# Side-chain swaps in a minibinder against a bacterial cytidylyltransferase

The target is a bacterial cytidylyltransferase.

Target sequence: MERKLVAAIACRNQGSRLYAKPIQNLNVQNGIRIIDNIISCLRTLKSIDEIVLGISEGLENEIFKRIANEKNIRFITGDENDVLSRLIQAGEIVGATDIFRITSESPFLFFEKVEEAWEIHKLENSDATFMDGIIDGCGFEIISLQALRVSHEKGESKHRSELCTLYIRENHSKFKITKLNPPKELVRTDLRLTVDNPEDLSLCRTIYSHFQELVPRIPISEIVKFLDTNPKLKELVYQFTEIGYSTMYL

Starting binder sequence: PSQRVLDAIREFAKDQVYNGPNIADSLEALVARARELAREEGLSDLQYNELLTFGFDLFEIFLEEKRAQ

Here is the predicted structure of the unmutated complex.
Amino acid sequence: MERKLVAAIACRNQGSRLYAKPIQNLNVQNGIRIIDNIISCLRTLKSIDEIVLGISEGLENEIFKRIANEKNIRFITGDENDVLSRLIQAGEIVGATDIFRITSESPFLFFEKVEEAWEIHKLENSDATFMDGIIDGCGFEIISLQALRVSHEKGESKHRSELCTLYIRENHSKFKITKLNPPKELVRTDLRLTVDNPEDLSLCRTIYSHFQELVPRIPISEIVKFLDTNPKLKELVYQFTEIGYSTMYL
Amino acid sequence: PSQRVLDAIREFAKDQVYNGPNIADSLEALVARARELAREEGLSDLQYNELLTFGFDLFEIFLEEKRAQ
Repeated sequence: MERKLVAAIACRNQGSRLYAKPIQNLNVQNGIRIIDNIISCLRTLKSIDEIVLGISEGLENEIFKRIANEKNIRFITGDENDVLSRLIQAGEIVGATDIFRITSESPFLFFEKVEEAWEIHKLENSDATFMDGIIDGCGFEIISLQALRVSHEKGESKHRSELCTLYIRENHSKFKITKLNPPKELVRTDLRLTVDNPEDLSLCRTIYSHFQELVPRIPISEIVKFLDTNPKLKELVYQFTEIGYSTMYL
Repeated sequence: PSQRVLDAIREFAKDQVYNGPNIADSLEALVARARELAREEGLSDLQYNELLTFGFDLFEIFLEEKRAQ
């Protein structure tokens, strides 16, 4: 049976510490938003058959419909608090068999591993393929649409949130799970490359500007070298690393 | 935040871009300045994040101005 991998991006503007994170400018001069950069990176990946936005209902999120139209990508609108249902619906409207999961607030994807991860996921006939331990914000998950449907049906409210693989992780014996190891140099709990606080946004802007000639495919290893030679930049967000890692996968 | 606070962070961000030692030190200084202003004005955590976001936006604008010269 032919497999179709679709990137489903859950989108909403609400946030407790930083409002409208996906549409914040990663590059202010040229008006490049975080979500623009994410979509551009995904479009370089042959394994990704299509990109779909899973937009949260509400007037504050209408801009994501405009973004989808401008970029000629499809979208669905769904319940704000049921992220899992939005991802499932996004996959269903394009006939996906599997979902490529990243957040709309993580501008720097470890893109080099995506093709290999997809091939392994298919070869093992996995329900989910995880690469835990990579720098916060750089990772992705690949999940069969059917495993997401089971998670929604059998899970509770907590399993339908941003932690869309929580049910699978809590019930690992009921799913075929493939676990990949990130490169050792990218296992860095002292680093953080996701956007939740103003300091995160500023750090990511600095990185984007420094590596602009490599955009939208900035190697995470190059970012690590840059931060290791600029320790004050690492310190800008260091206070957020412990909480971020303790809450990301449980 | 009051106009006084917004003007203060604007002037500080500009000074850091044009006269600061390097980007990393200037960003650290901008955070410290925003914290100082927030303390002086009794800003809530949300207001502090808004002020800091505003300061970082201005920092990027001034960087591009400087590069264009």

All structures and binding effects described here are predicted by computation, and none has been measured in a lab.

## Step 1: E to T at position 60

E60, on the binder's third helix, rests against target V28 and R205. With T there, the variant underperforms in silico against the reference, meaning the best design so far (here, the starting binder). It has no reliable modelled placement on the target. Possibly the short, branched T lacks the reach of E, as well as its charge attraction to R205.

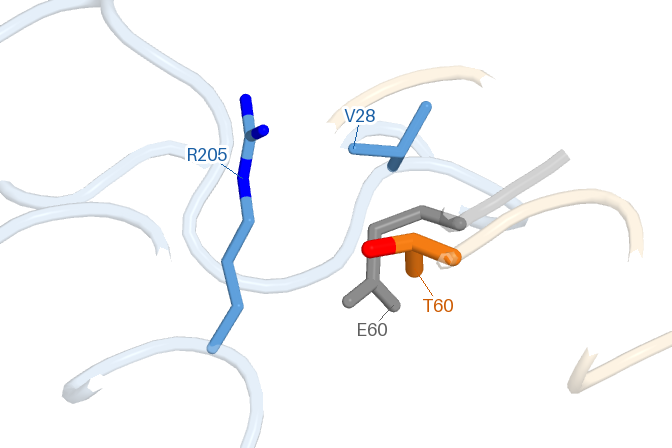
E to T at position 60 beside target V28 and R205, with the old side chain gray, the new one orange and target residues blue. Here and below, any dashes link polar atoms that lie close in one sampled model; the text goes by what most predictions agree on, which may be fewer bonds.

## Step 2: A to Y at position 24, D to Y at position 57

Binder A24, on helix 2, sits against target L233, while binder D57, on helix 3, forms a salt bridge with target R205. The predicted effect of the pair is negative, and the binding geometry becomes uncertain. A bulky ring may crowd the space around position 24, but neither swap is tested alone.

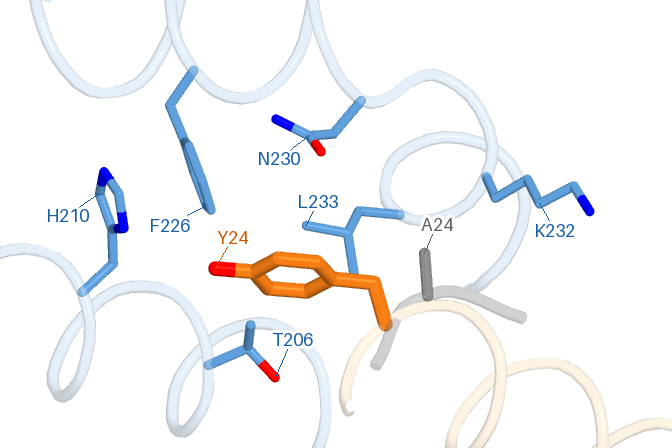
A to Y at position 24, with target T206, H210, F226, N230, K232 and L233.

## Step 3: N to F at position 49

On helix 3, binder N49 hydrogen-bonds to the backbone of target R17 and leans on target P198. The F variant underperforms in silico. No dependable complex emerges, but F cannot form that hydrogen bond, which is a plausible cause.

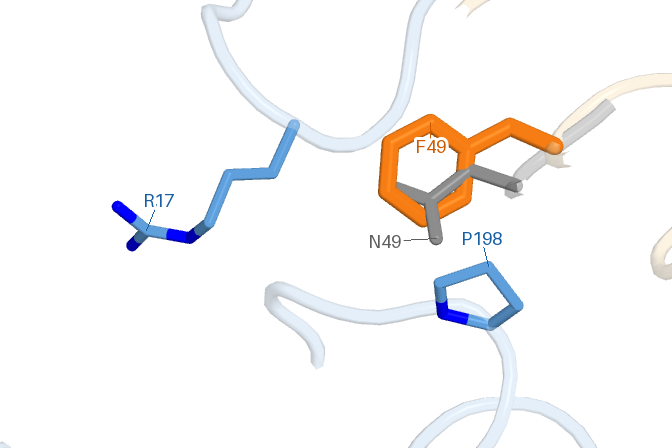
N to F at position 49, near target R17 and P198.

## Step 4: Y to K at position 48

Binder Y48, also on helix 3, only grazes target E199. The predicted effect of K is strongly positive, and this variant becomes the reference. K48 makes no lasting contact with the target, so contacts do not explain the gain. A positive charge near the acidic E199 might help at a distance.

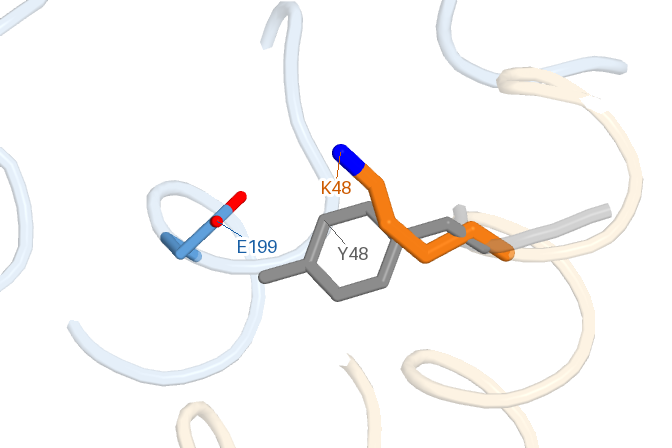
Y to K at position 48, with target E199.

## Step 5: V to A at position 31, E to A at position 64

Binder V31, on helix 2, brushes target E199 and L236, and binder E64, on helix 3, lies against target Q29. The double swap outperforms the reference in silico, and both changes are carried forward.

A31 has no stable target contact, A64 still meets Q29, and binder L52 loses its contact with E199. Alanine favors helices, so the benefit may lie in the binder's own fold, though it cannot be assigned to either swap.

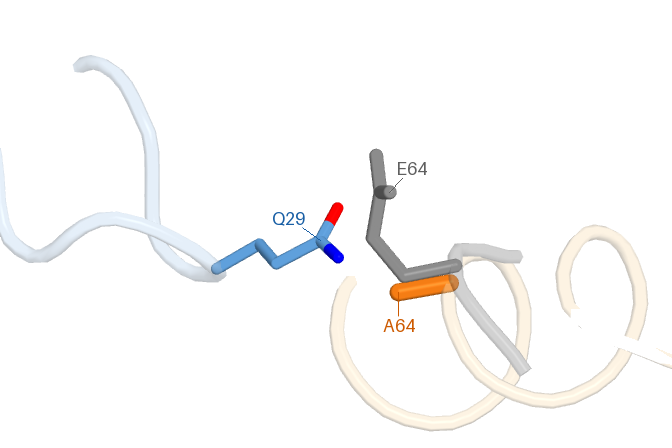
E to A at position 64, next to target Q29.

## Step 6: R to N at position 35

In the reference, R35 on the binder's second helix forms a salt bridge with target E199. Swapping it has a negative predicted effect. N35 no longer engages the target, probably because a short, neutral amide supplies neither the reach nor the charge for that pairing.

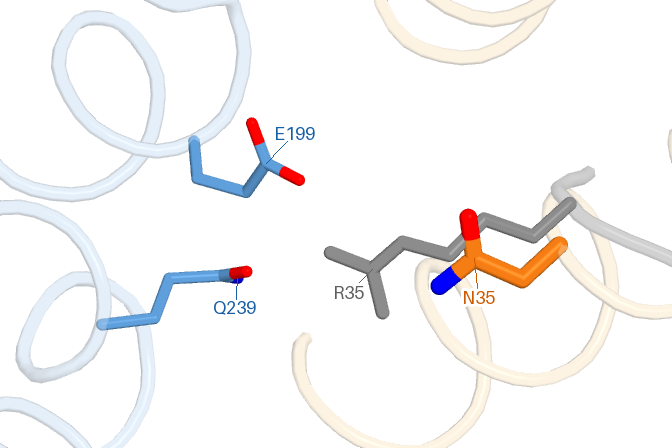
R to N at position 35, with target E199 and Q239.

## Step 7: L to T at position 27

Binder L27, on helix 2, makes a hydrophobic contact with target L236. The predicted effect of T is neutral, so the reference keeps L. T27 only skims target S202 and L236, and binder A24 loses a contact with target K232. Full leucine packing appears dispensable here.

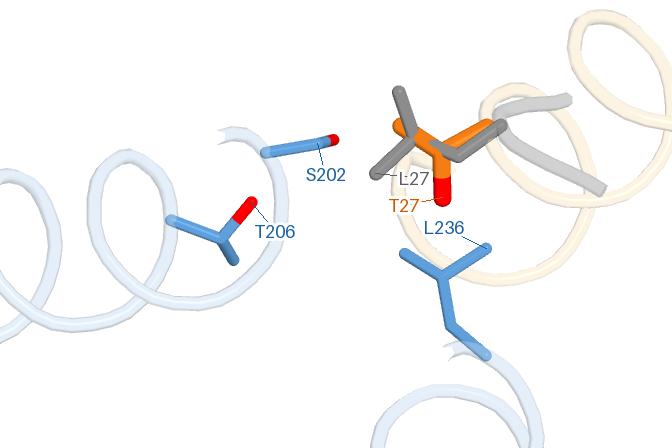
L to T at position 27, with target S202, T206 and L236.

## Step 8: R to M at position 35, R to A at position 67

Binder R35 pairs with target E199, and binder R67, late in helix 3, lightly touches target S209 in this reference. Together the swaps underperform in silico.

M35 hardly reaches E199, and A67 has no steady partner. Binder E28 gains packing and a salt bridge with target K232, while binder A24 loses touch with that lysine. Losing the E199 bridge is a likely cost, given step 6, although position 67 may contribute.

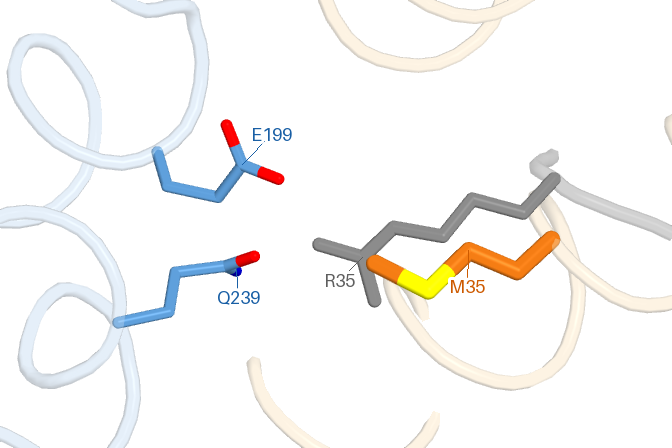
R to M at position 35, with target E199 and Q239.

## Step 9: T to D at position 53

Binder T53, on helix 3, has glancing contacts with target L18, Q24 and P198. The predicted effect of D is negative. D53 settles against L18, which suggests a penalty for partly shielding a carboxylate from water beside a nonpolar side chain.

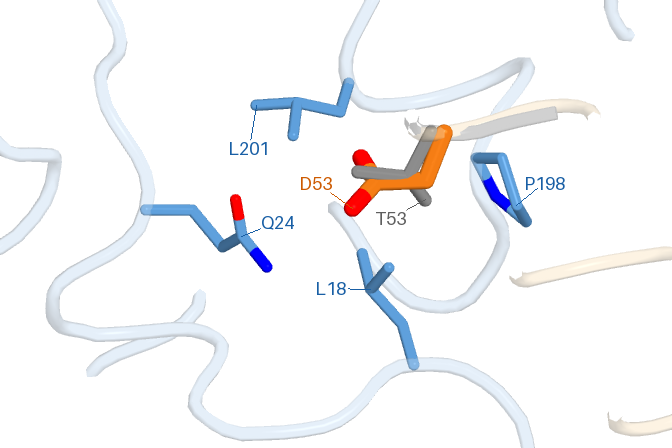
T to D at position 53, among target L18, Q24, P198 and L201.

## Step 10: E to L at position 28

On helix 2, binder E28 lies against target L236 and close to the like charge of target E235. The L variant outperforms in silico and takes over as the reference.

L28 nestles against target K232, E235 and L236. The swap probably relieves charge repulsion while offering a nonpolar surface to L236 and the carbon stems of the two charged residues.

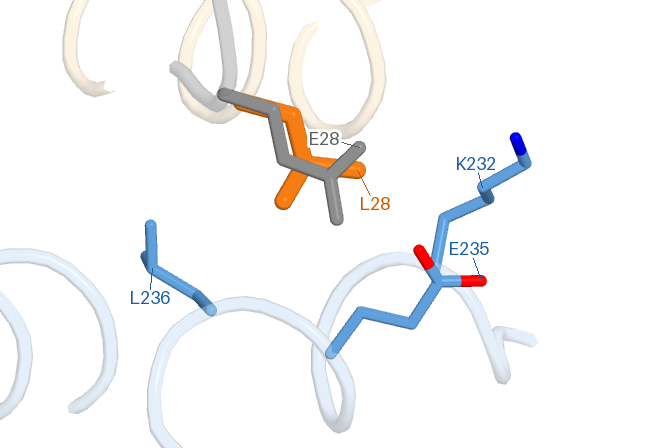
E to L at position 28, with target K232, E235 and L236.

## Step 11: D to E at position 25

Binder D25, on helix 2, is salt-bridged to target K232. The longer acid performs on a par with the reference in silico and is not kept. E25 makes only faint contact with K232, suggesting that this bridge contributes little.

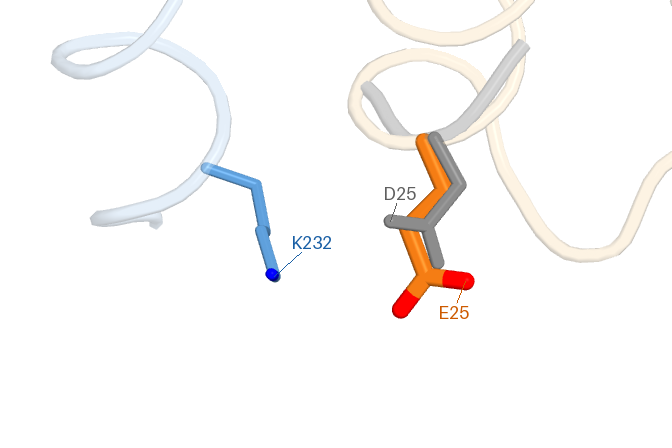
D to E at position 25, beside target K232.

## Step 12: L to R at position 46

Binder L46, early in helix 3, just reaches target S16. R leaves the prediction essentially unchanged, and L stays. R46 finds no regular partner on the target, as might be expected at the rim of an interface.

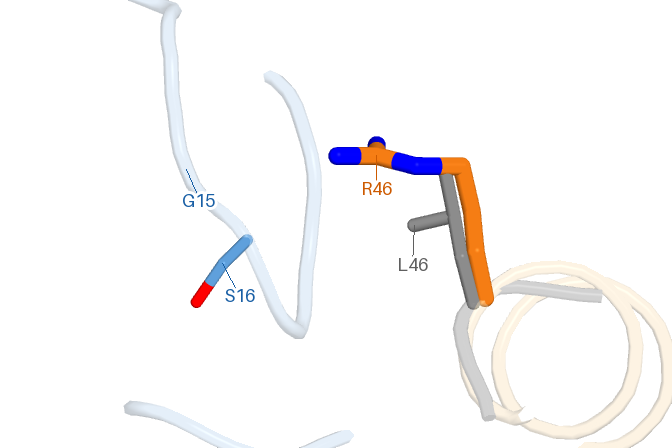
L to R at position 46, with target G15 and S16.

## Step 13: F to Y at position 62

Binder F62, on helix 3, has no persistent contact with the target. The predicted effect of adding a hydroxyl is strongly negative, and the binder can no longer be placed with confidence. Interface contacts do not account for this. The ring may occupy a tight, nonpolar space where a hydroxyl disturbs the packing of the helices.

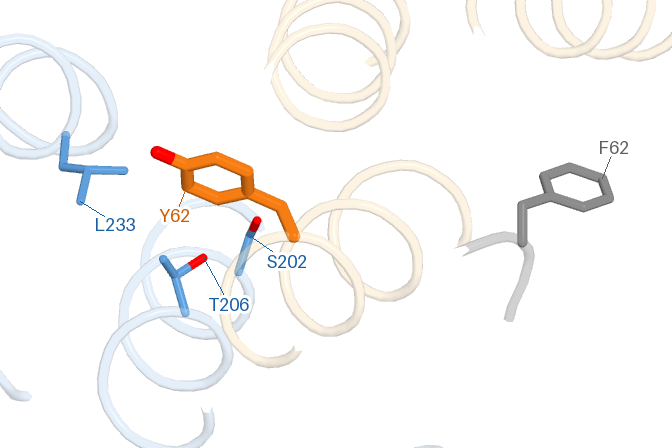
F to Y at position 62, with the variant laid onto the reference pose near target S202, T206 and L233.

## Step 14: D to Y at position 25, L to R at position 28

Binder D25 pairs with target K232, and binder L28 contacts target K232, E235 and L236. This combination underperforms in silico.

The binder adopts a different pose, in which Y25 has no stable contact and R28 lies against target P198 and bridges to target E199. The new salt bridge apparently does not make up for the original arrangement, though the effects of the two swaps cannot be separated.

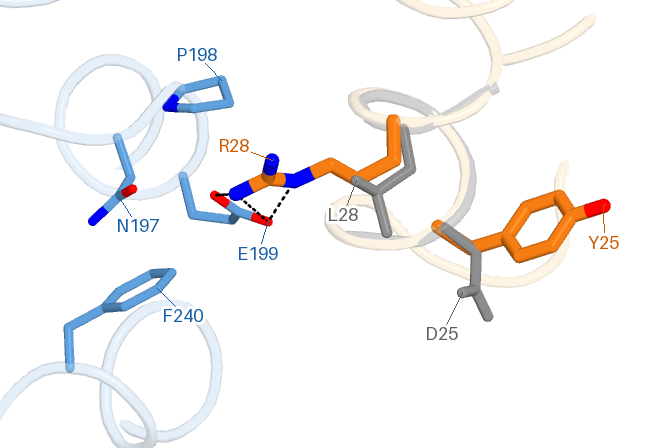
L to R at position 28 and D to Y at position 25, with the old binder laid onto the new pose near target N197, P198, E199 and F240.

## Step 15: I to K at position 61

Binder I61, on helix 3, is in marginal contact with target V28. The K variant roughly matches the reference in silico and is set aside. K61 lies more fully against V28, presumably through its carbon chain, with no evident benefit.

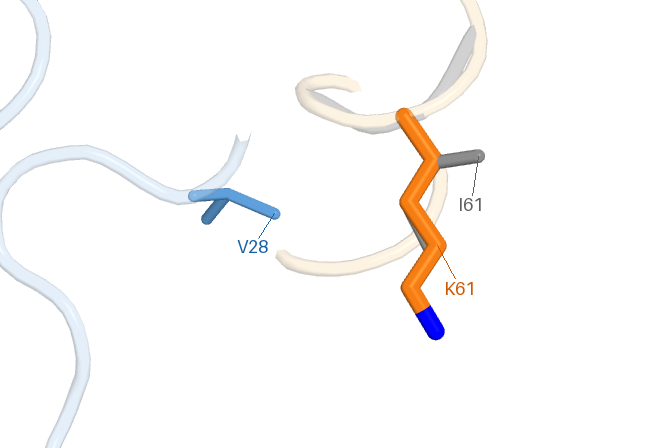
I to K at position 61, beside target V28.

## Step 16: A to N at position 64

Binder A64 rests on target Q29. The predicted effect of N is neutral, so A remains. N64 keeps the same contact, as E did earlier, which suggests that meeting Q29 takes no particular side-chain chemistry.

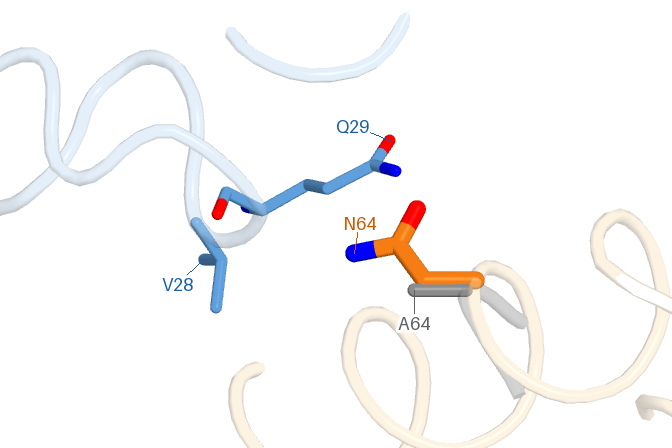
A to N at position 64, with target V28 and Q29.

## Step 17: N to H at position 49

Binder N49 still hydrogen-bonds to the backbone of target R17 and touches target P198. With H, the design underperforms in silico. H49 contacts both residues but loses the hydrogen bond. Taken with step 3, this suggests that a ring is a poor substitute for a small, well-placed amide.

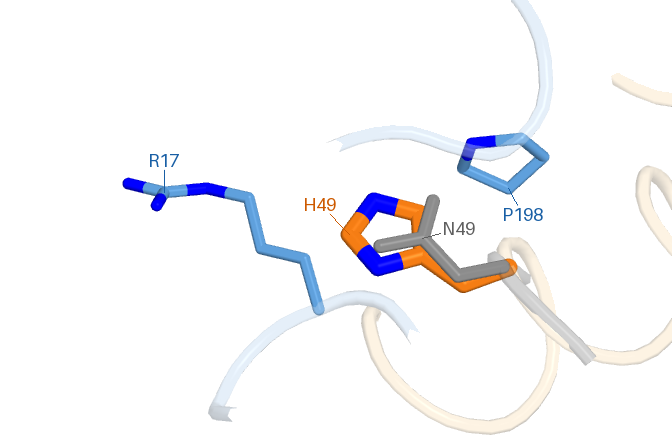
N to H at position 49, near target R17 and P198.

## Step 18: D to N at position 57

Binder D57 forms a salt bridge with target R205. Removing its charge makes no appreciable predicted difference, and the reference keeps D. N57 hydrogen-bonds to R205 instead, so a polar partner of similar size seems sufficient.

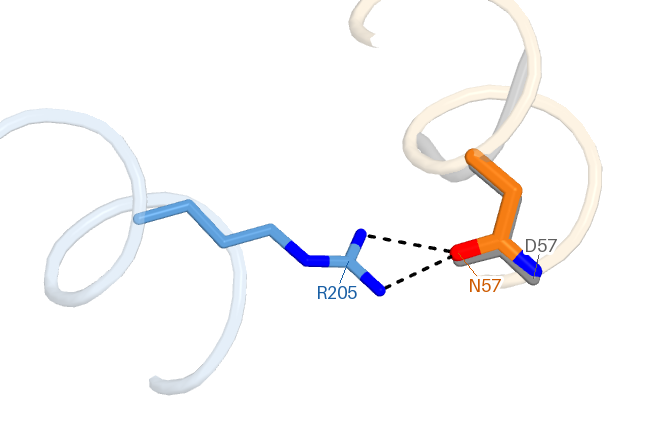
D to N at position 57, beside target R205.

## What the predictions favor

The best design in the series comes from step 10. It carries E to L at position 28, V to A at position 31, Y to K at position 48 and E to A at position 64. It far outperforms the starting binder in silico, and its interface is modelled with confidence.

Final binder sequence: PSQRVLDAIREFAKDQVYNGPNIADSLLALAARARELAREEGLSDLQKNELLTFGFDLFEIFLAEKRAQ

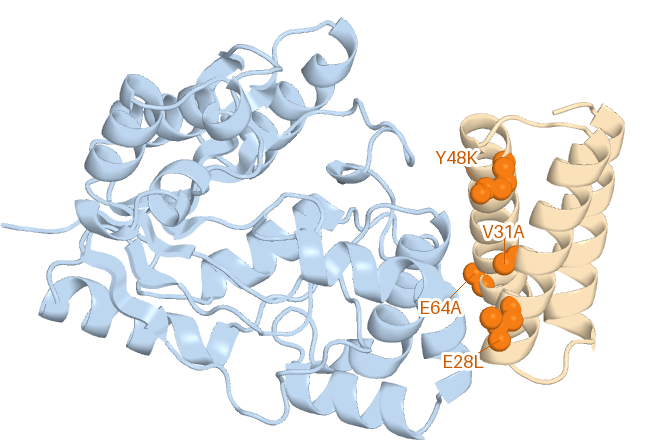
The whole final complex, with the target pale blue, the binder pale orange and the side chains that differ from the start as orange spheres.

On binder helix 2, the predictions favor nonpolar L over an acid at position 28, facing target K232, E235 and L236, and a long, positive R at position 35 to pair with target E199. Binder A24, D25 and L27 complete this face, though position 25 tolerates E and position 27 tolerates T.

On binder helix 3, they favor N49 for its hydrogen bond to the target R17 backbone, E60 against target V28 and R205, and D or N at position 57 to meet R205. K is strongly preferred to Y at position 48, despite having no steady contact. Binder L52 and F56 cover target P198 but are never varied, and binder R67, which hydrogen-bonds to target S209, is never varied alone. Positions 46, 61 and 64 accept the alternatives tried.

The predictions argue against rings at binder position 49, an acid at 53, neutral replacements at 35, T at 60 and especially Y in place of F62. They also disfavor two combinations: Y at both 24 and 57, and Y at 25 with R at 28.